Side-chain replacements in a minibinder against a LytTR family regulator

The target, a LytTR family transcriptional regulator from Eubacteriales: MEIKIEIDEVCTESEVTIRTSCMTEEIHELIQRLSSAKQNLLAGFLDDMVYLLDPKDIVRFYALEQKVFAQTLEGEFVIRLRLYELEGRLDQKLFLRISNSEIVNLKHIAKLDLSFSGTICMTLTNGENVFASRRNVAHIKRILGI

The starting 69-residue minibinder: DEFARRLESLLAEFRRALRDWRRTGEGRREVQEAYLAAFDAVADEDDDQGRYGPYANEARAEFNEFLRQ

Co-folded model of the target and the binder:
């Protein structure tokens, strides 16, 4: 098996291409290993479609009416995992549980407003304002160094 | 459900404060405090399934609109 690496500075997303004459067990196992290395991708459901979501593009997760939603700048998707299961799959240094029903992506916090008593107001990159529950304020401050 | 009645009472106070602010242009802090009282109640009692979200869903949208003003 020959491995080629092409570096192109205009490339915005990396890709992997497998050229083979047929599907072999070796190729199947390679695909499984590559999928395991990318097991941070999440299945998001919208209408009758399933999308593979990169967590870096997710602004926040929230629970509503016994469903979990992943909110992106381009739409909302249903996630068939509970929030505590998401915490186990996500980078906990980048995804902060801010209440029993919400997880926020640190990279999508545009600003913080500390003027609210007993909480933190976080303005997200999609313009939404979310608040930390009392239980989570101290942890969030510790993570953020504030 | 005693919690649901408490939450409805807190949300009623928020909506009253919001109406007063819309009418007079004053009481911005009272609106914030009333909303956060309802939020704190939900945040401590809800589980990871968002059970009480329907009680607060409309208020959350109204408060976000208020914060943009």
């Amino acid at each position: 098996m020959e491995i080629k690496i092409e570096i192109d500075e205009v490339c915005t997303e990396s890709e992997v291409t497998i050229r083979t004459s047929c599907m072999t067990e070796e190729i199947h196992e390679l695909i499984q290993r590559l999928s395991s290395a990318k097991q941070n991708l999440l299945a998001g459901f919208l209408d009758d479609m399933v999308y593979l979501l990169d967590p870096k593009d997710i602004v926040r997760f929230y629970a509503l009416e016994q469903k979990v939603f992943a909110q992106t700048l381009e739409g909302e998707f249903v996630i068939r995992l509970r929030l505590y299961e998401l915490e186990g799959r996500l980078d906990q240094k980048l995804f902060l549980r801010i209440s029993n029903s919400e997880i926020v992506n640190l990279k999508h916090i545009a600003k913080l407003d500390l003027s609210f008593s007993g909480t933190i107001c976080m303005t997200l990159t999609n313009g939404e304002n979310v608040f930390a529950s009392r239980r989570n304020v101290a942890h969030i401050k510790r993570i953020l160094g504030i | 459900d005693e919690f649901a009645r408490r939450l409805e009472s807190l949300l009623a106070e928020f909506r009253r404060a919001l109406r007063d602010w819309r009418r007079t242009g004053e009481g911005r802090r009272e609106v914030q405090e009333a909303y956060l009282a309802a939020f704190d109640a939900v945040a401590d009692e809800d589980d990871d399934q968002g059970r009480y979200g329907p009680y607060a869903n409309e208020a959350r949208a109204e408060f976000n609109e208020f914060l943009r003003q």

The site is a stretch of target strands and loops. Binder helix 2 lies along target F116, F131 and A132 to R134, the following loop meets target E65, Q66, R82 and N100, and helix 3 reaches target L64, N129 and F131.

Structures and effects are all computed, not measured, with each effect reflecting how a prediction model rates the interface. Every trial alters the binder and is compared with the reference, the best design so far. Replacements carry forward only when a variant becomes the reference.

Trial 1. With N to Y at position 64, in helix 3, the design is predicted to bind much more weakly. Binder N64 hydrogen-bonds to both the backbone and side chain of target N129. The variant has no reliable placement on the target, but a bulky ring probably cannot reproduce the amide's close fit.

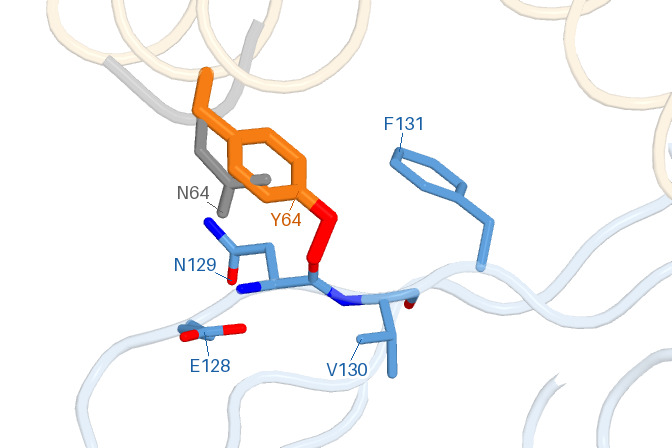
N to Y at position 64 beside target E128 to F131, with the old side chain gray, the new one orange and target residues blue. Here and below, any dashes link polar atoms that lie close in one sampled model; the text counts only contacts that most of the models share.

Trial 2. Combining D to N at position 40, in helix 2, with N to K at position 64 makes predicted binding far weaker. The original residues supply a salt bridge to target R134 and the hydrogen bonds to target N129. The model cannot dock this variant convincingly, and either replacement could be responsible.

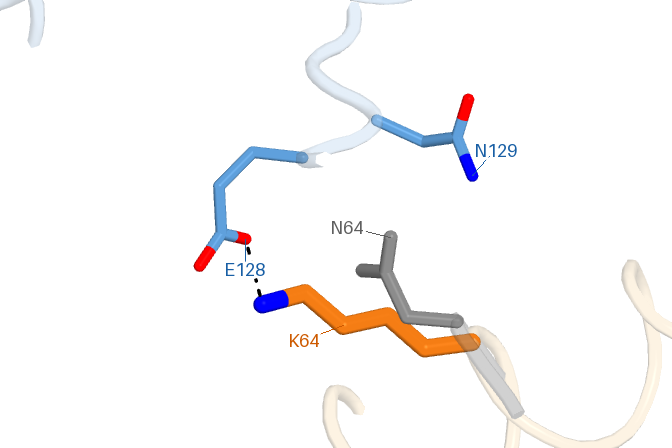
N to K at position 64, with target E128 and N129.

Trial 3. Two helix 2 replacements, F to P at position 39 and D to E at position 44, greatly reduce predicted binding. Binder F39 rests on target F131, A132 and S133, while D44 only grazes the target. No dependable pose emerges. Proline is the likelier cause, since it removes the aromatic ring and tends to break helices.

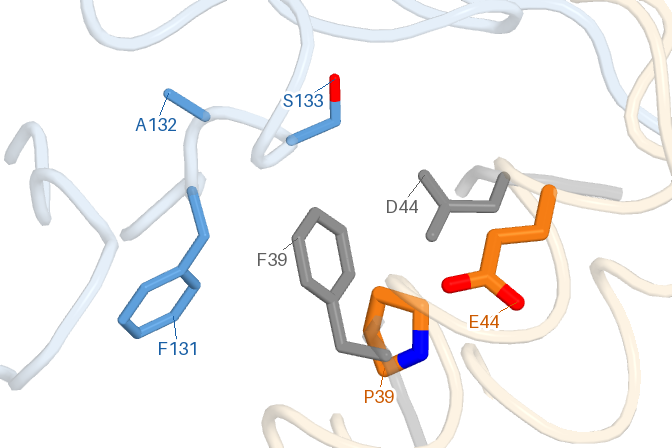
F to P at position 39 and D to E at position 44, overlaid on the earlier design's pose, with target F131, A132 and S133.

Trial 4. Predicted binding is stronger with Q to K at position 32 and A to E at position 43, both in helix 2. Binder K32 leans on target F116 as the glutamine did. E43 keeps alanine's contacts, adds packing on target S99 and N100, and hydrogen-bonds to the N100 backbone. Binder D44 also gains a salt bridge to target R134. The longer reach of E43 plausibly helps, though it is not tested alone. This variant becomes the reference.

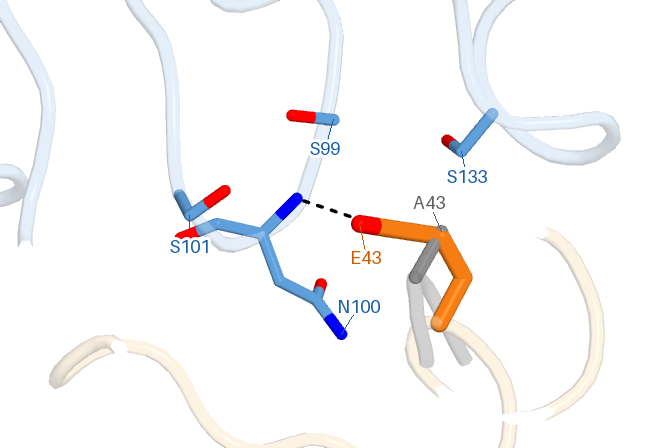
A to E at position 43, with target S99, N100, S101 and S133.

Trial 5. A variant with D to N at position 40 and N to Q at position 64 is predicted to bind more tightly. Binder N40 trades the salt bridge to target R134 for a hydrogen bond, and Q64 preserves both hydrogen bonds to target N129. These contacts do not explain the gain, but N40 being acceptable here points to lysine as the problem in trial 2. Both replacements join the reference.

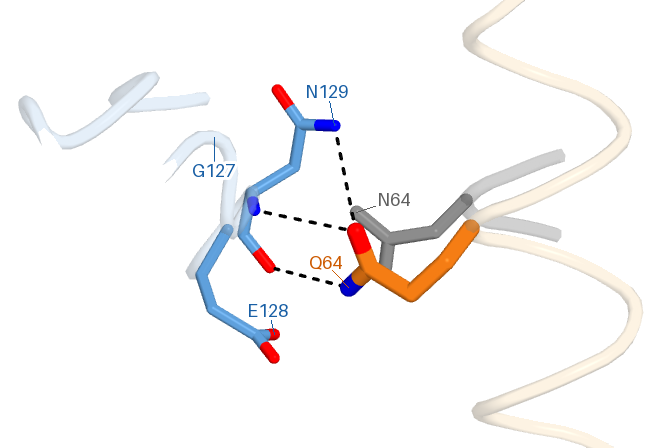
N to Q at position 64, with target G127, E128 and N129.

Trial 6. Y to F at position 35, in helix 2, reduces predicted binding. The tyrosine only brushes target F131 in the reference, and phenylalanine packs against it. However, binder L36 and L67 lose that ring, and binder R60 loses a salt bridge to target E128. Those losses may outweigh the gains, which also include binder F63 reaching target F116.

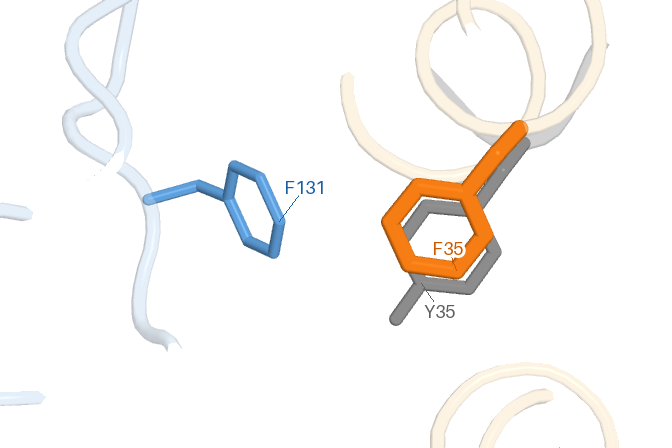
Y to F at position 35, with target F131.

Trial 7. Predicted binding is essentially unchanged by P to R at position 54, in helix 3. Proline sits against target E65, whereas arginine hardly reaches it and forms no salt bridge despite the opposite charge. New packing of binder R51 on target Q66 may compensate. The reference stays.

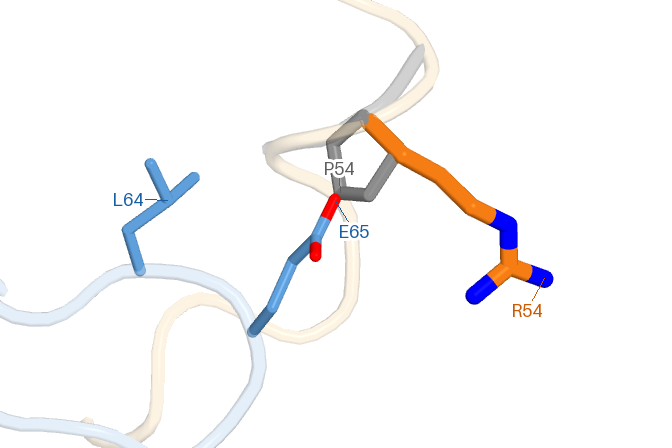
P to R at position 54, with target L64 and E65.

Trial 8. Pairing Y to F at position 35 with R to H at position 60, in helix 3, gives weaker predicted binding. Binder R60 forms salt bridges with target E102 and E128, while the shorter histidine holds no lasting contact. F35 again packs on target F131 as binder L67 loses it. Since F35 is unfavorable alone, the histidine's share is unclear.

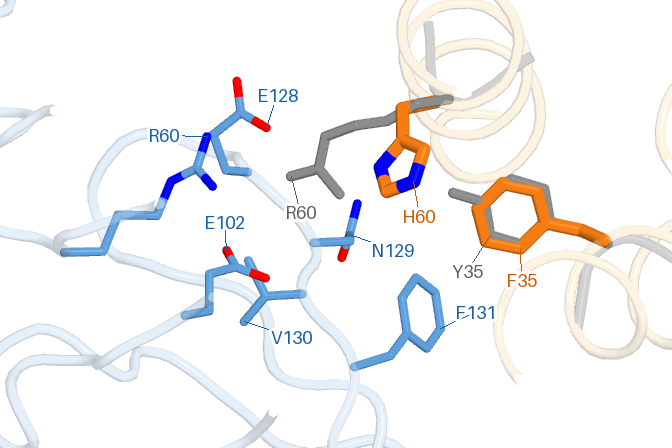
Y to F at position 35 and R to H at position 60, with target R60, E102 and E128 to F131.

Trial 9. With R to Q at position 29, in helix 2, and Q to D at position 49, in the loop, predicted binding is reduced. Position 29 has no steady target contact either way. Binder D49 gains a salt bridge to target R82 but gives up glutamine's packing and its backbone-to-backbone hydrogen bond with target Q66, possibly a poor exchange.

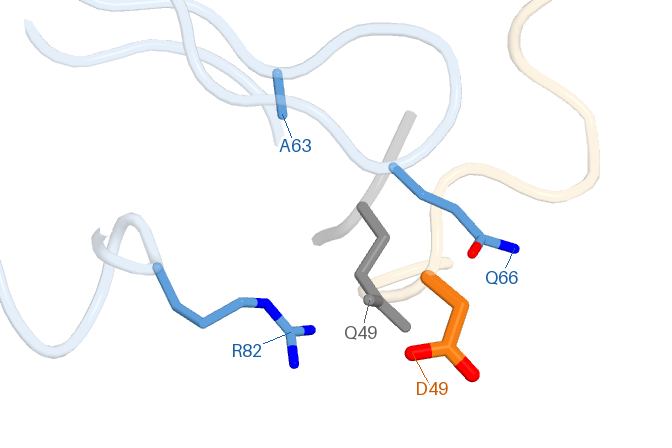
Q to D at position 49, with target A63, Q66 and R82.

Trial 10. E to K at position 43 plus N to E at position 57, in helix 3, leaves predicted binding much weaker. Position 57 just skims target L64 in both forms. Binder K43 abandons target S99, N100 and S133 for a hydrogen bond to S101 and a salt bridge to E102, which binder R60 loses. Lysine probably both vacates a useful spot and competes with its neighbor.

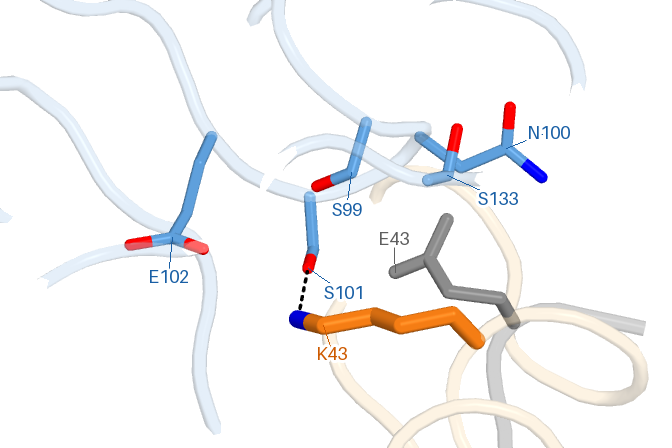
E to K at position 43, with target S99 to E102 and S133.

Trial 11. The design with F to Q at position 39 and Q to E at position 64 is predicted to bind far more weakly. Binder Q39 still touches target F131 but loses A132 and S133. E64 keeps only the backbone hydrogen bond to target N129 and puts negative charge near target E128, whose salt bridge to binder R60 disappears. Lost packing and repulsion could both contribute.

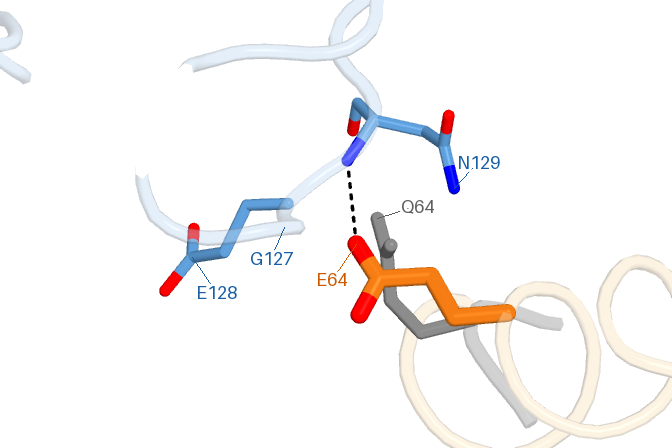
Q to E at position 64, with target G127, E128 and N129.

Trial 12. Predicted binding is sharply reduced by N to T at position 40 together with G to L at position 53, in helix 3. Binder T40 packs on target R134 without asparagine's hydrogen bond. L53, like the glycine, makes only glancing contact, and binder G50 loses its backbone hydrogen bond to target E65. The added bulk may displace the loop, but the two effects cannot be separated.

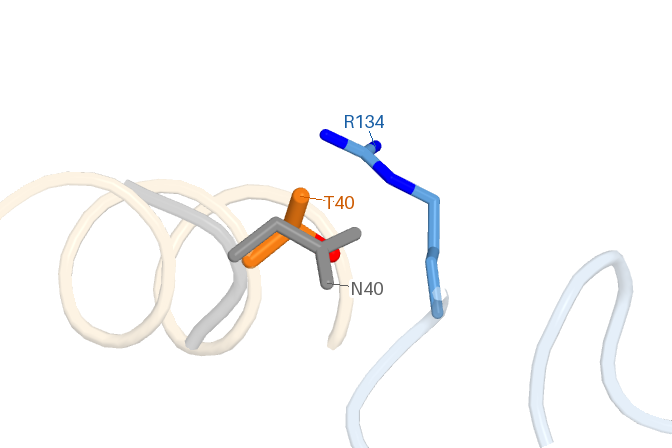
N to T at position 40, with target R134.

Trial 13. F to L at position 63, in helix 3, leaves predicted binding about the same. Leucine packs on target F131 as phenylalanine does, while binder L67 shifts from that ring to target F116 and binder K32 hydrogen-bonds to target S115. A nonaromatic hydrophobic residue seems sufficient here. The reference keeps F63.

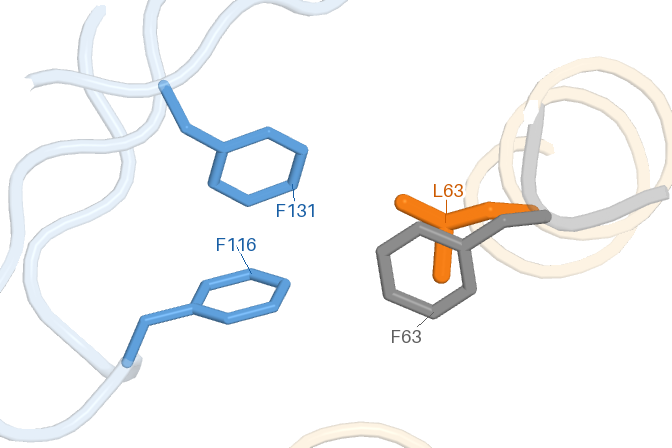
F to L at position 63, with target F116 and F131.

Trial 14. D to G at position 46, in the loop, improves predicted binding. Both residues scarcely touch target N100, so the effect is probably indirect. Binder E43 gains a salt bridge to target R135, although binder Q49 leaves target R82 and binder R60 leaves target E102. Glycine may let this acidic loop settle more comfortably. This is the new reference.

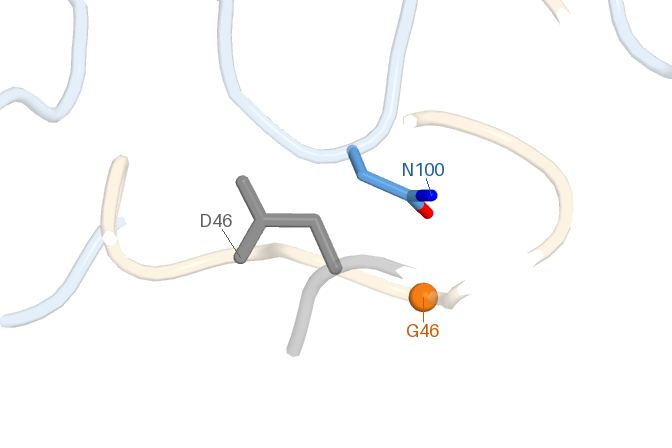
D to G at position 46, with target N100.

Trial 15. For Q to D at position 49 with N to E at position 57, predicted binding is roughly unchanged, so the reference stands. This time binder D49 keeps the contacts with target Q66 while adding the salt bridge to target R82, with no evident benefit. E57 loses a faint contact with target L64. Its apparent harmlessness here suggests that K43 drove the loss in trial 10.

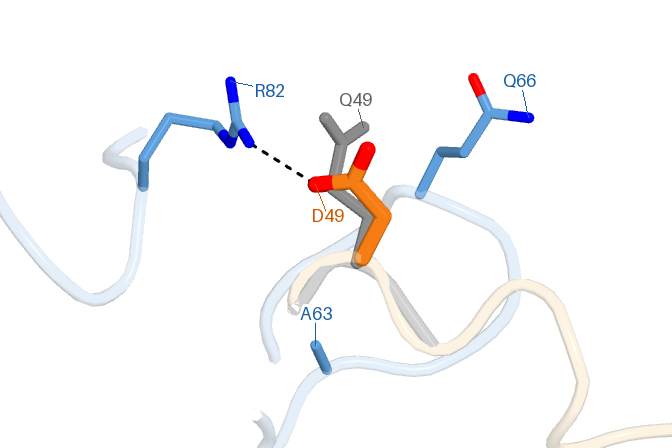
Q to D at position 49, with target A63, Q66 and R82.

Trial 16. Predicted binding is weaker with D to I at position 48, in the loop, and P to R at position 54. Binder I48 packs on target N100 as the aspartate now does, and R54 again gives up proline's packing on target E65. Isoleucine may suit this polar patch poorly, but the contacts do not settle the cause.

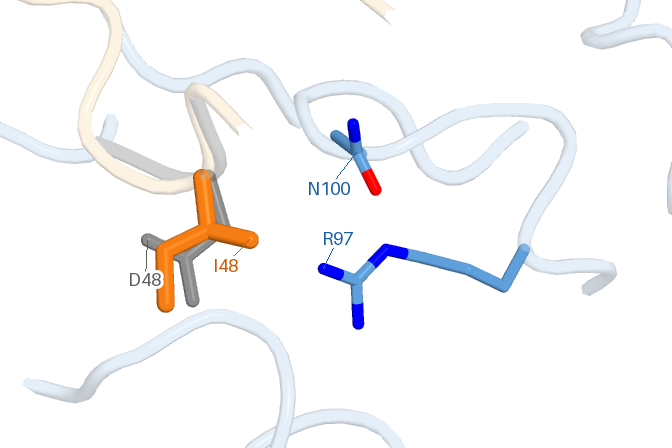
D to I at position 48, with target R97 and N100.

Trial 17. With R to H at position 60 alone, the design is predicted to bind more weakly. Histidine reduces the salt bridge with target E128 to a hydrogen bond, and new packing by binder Y35 and Q49 does not make up for it. The arginine's charge and reach appear worthwhile even close to the target's own positive R60.

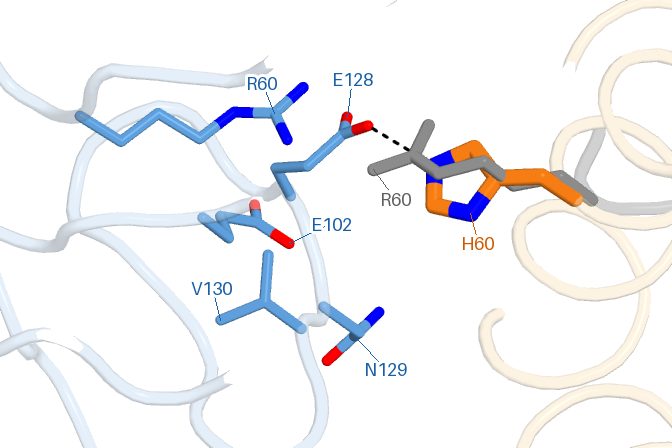
R to H at position 60, with target R60, E102 and E128 to V130.

Trial 18. Q to D at position 49 combined with P to R at position 54 reduces predicted binding. Binder D49 holds target Q66 and R82 as in trial 15, while R54 only grazes target L64 and E65. Losing proline's packing or rigidity may matter in this background, although arginine alone is neutral in trial 7.

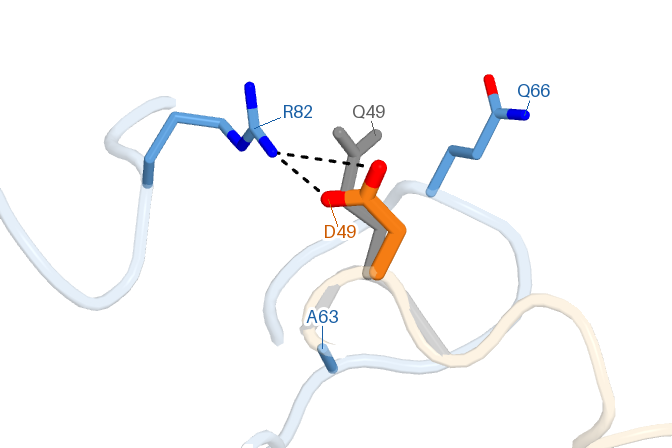
Q to D at position 49, with target A63, Q66 and R82.

The best design comes from trial 14 and carries K32, N40, E43, G46 and Q64. Its interface is confidently modelled, and it is predicted to bind much more tightly than the start.

Its sequence: DEFARRLESLLAEFRRALRDWRRTGEGRREVKEAYLAAFNAVEDEGDDQGRYGPYANEARAEFQEFLRQ

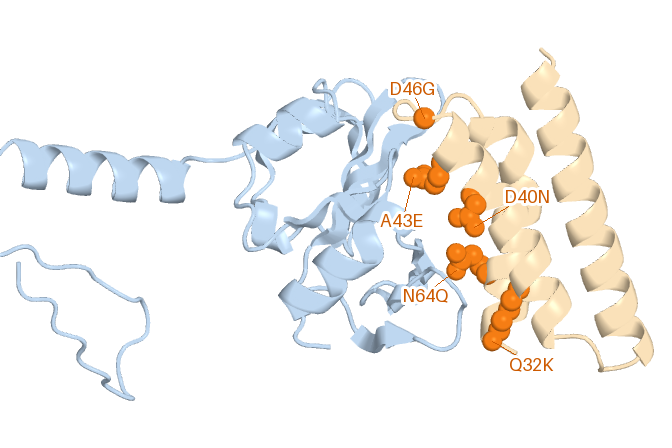
The final complex, with the target pale blue, the binder pale orange and side chains that differ from the start as orange spheres.

Against this target, the predictions favor hydrophobic cover for target F131 and F116 from binder L36, F39, L67 and either F or L at 63, with tyrosine kept at 35. Around that patch they favor specific polar partners: a neutral amide at 64 for target N129, glutamate at 43 for target N100 and R135, arginine at 60 for target E128, and N40 with D44 for target R134. In the loop, they favor glycine at 46 and intact backbone hydrogen bonds from 49 and 50 to target Q66 and E65.

They disfavor tyrosine at 64, phenylalanine at 35 and histidine at 60. On the less direct evidence of paired replacements, also avoid charge at 64, lysine at 43, loss of the ring at 39, and T40 with L53. An extra salt bridge, such as binder D49 to target R82, does not by itself promise stronger predicted binding.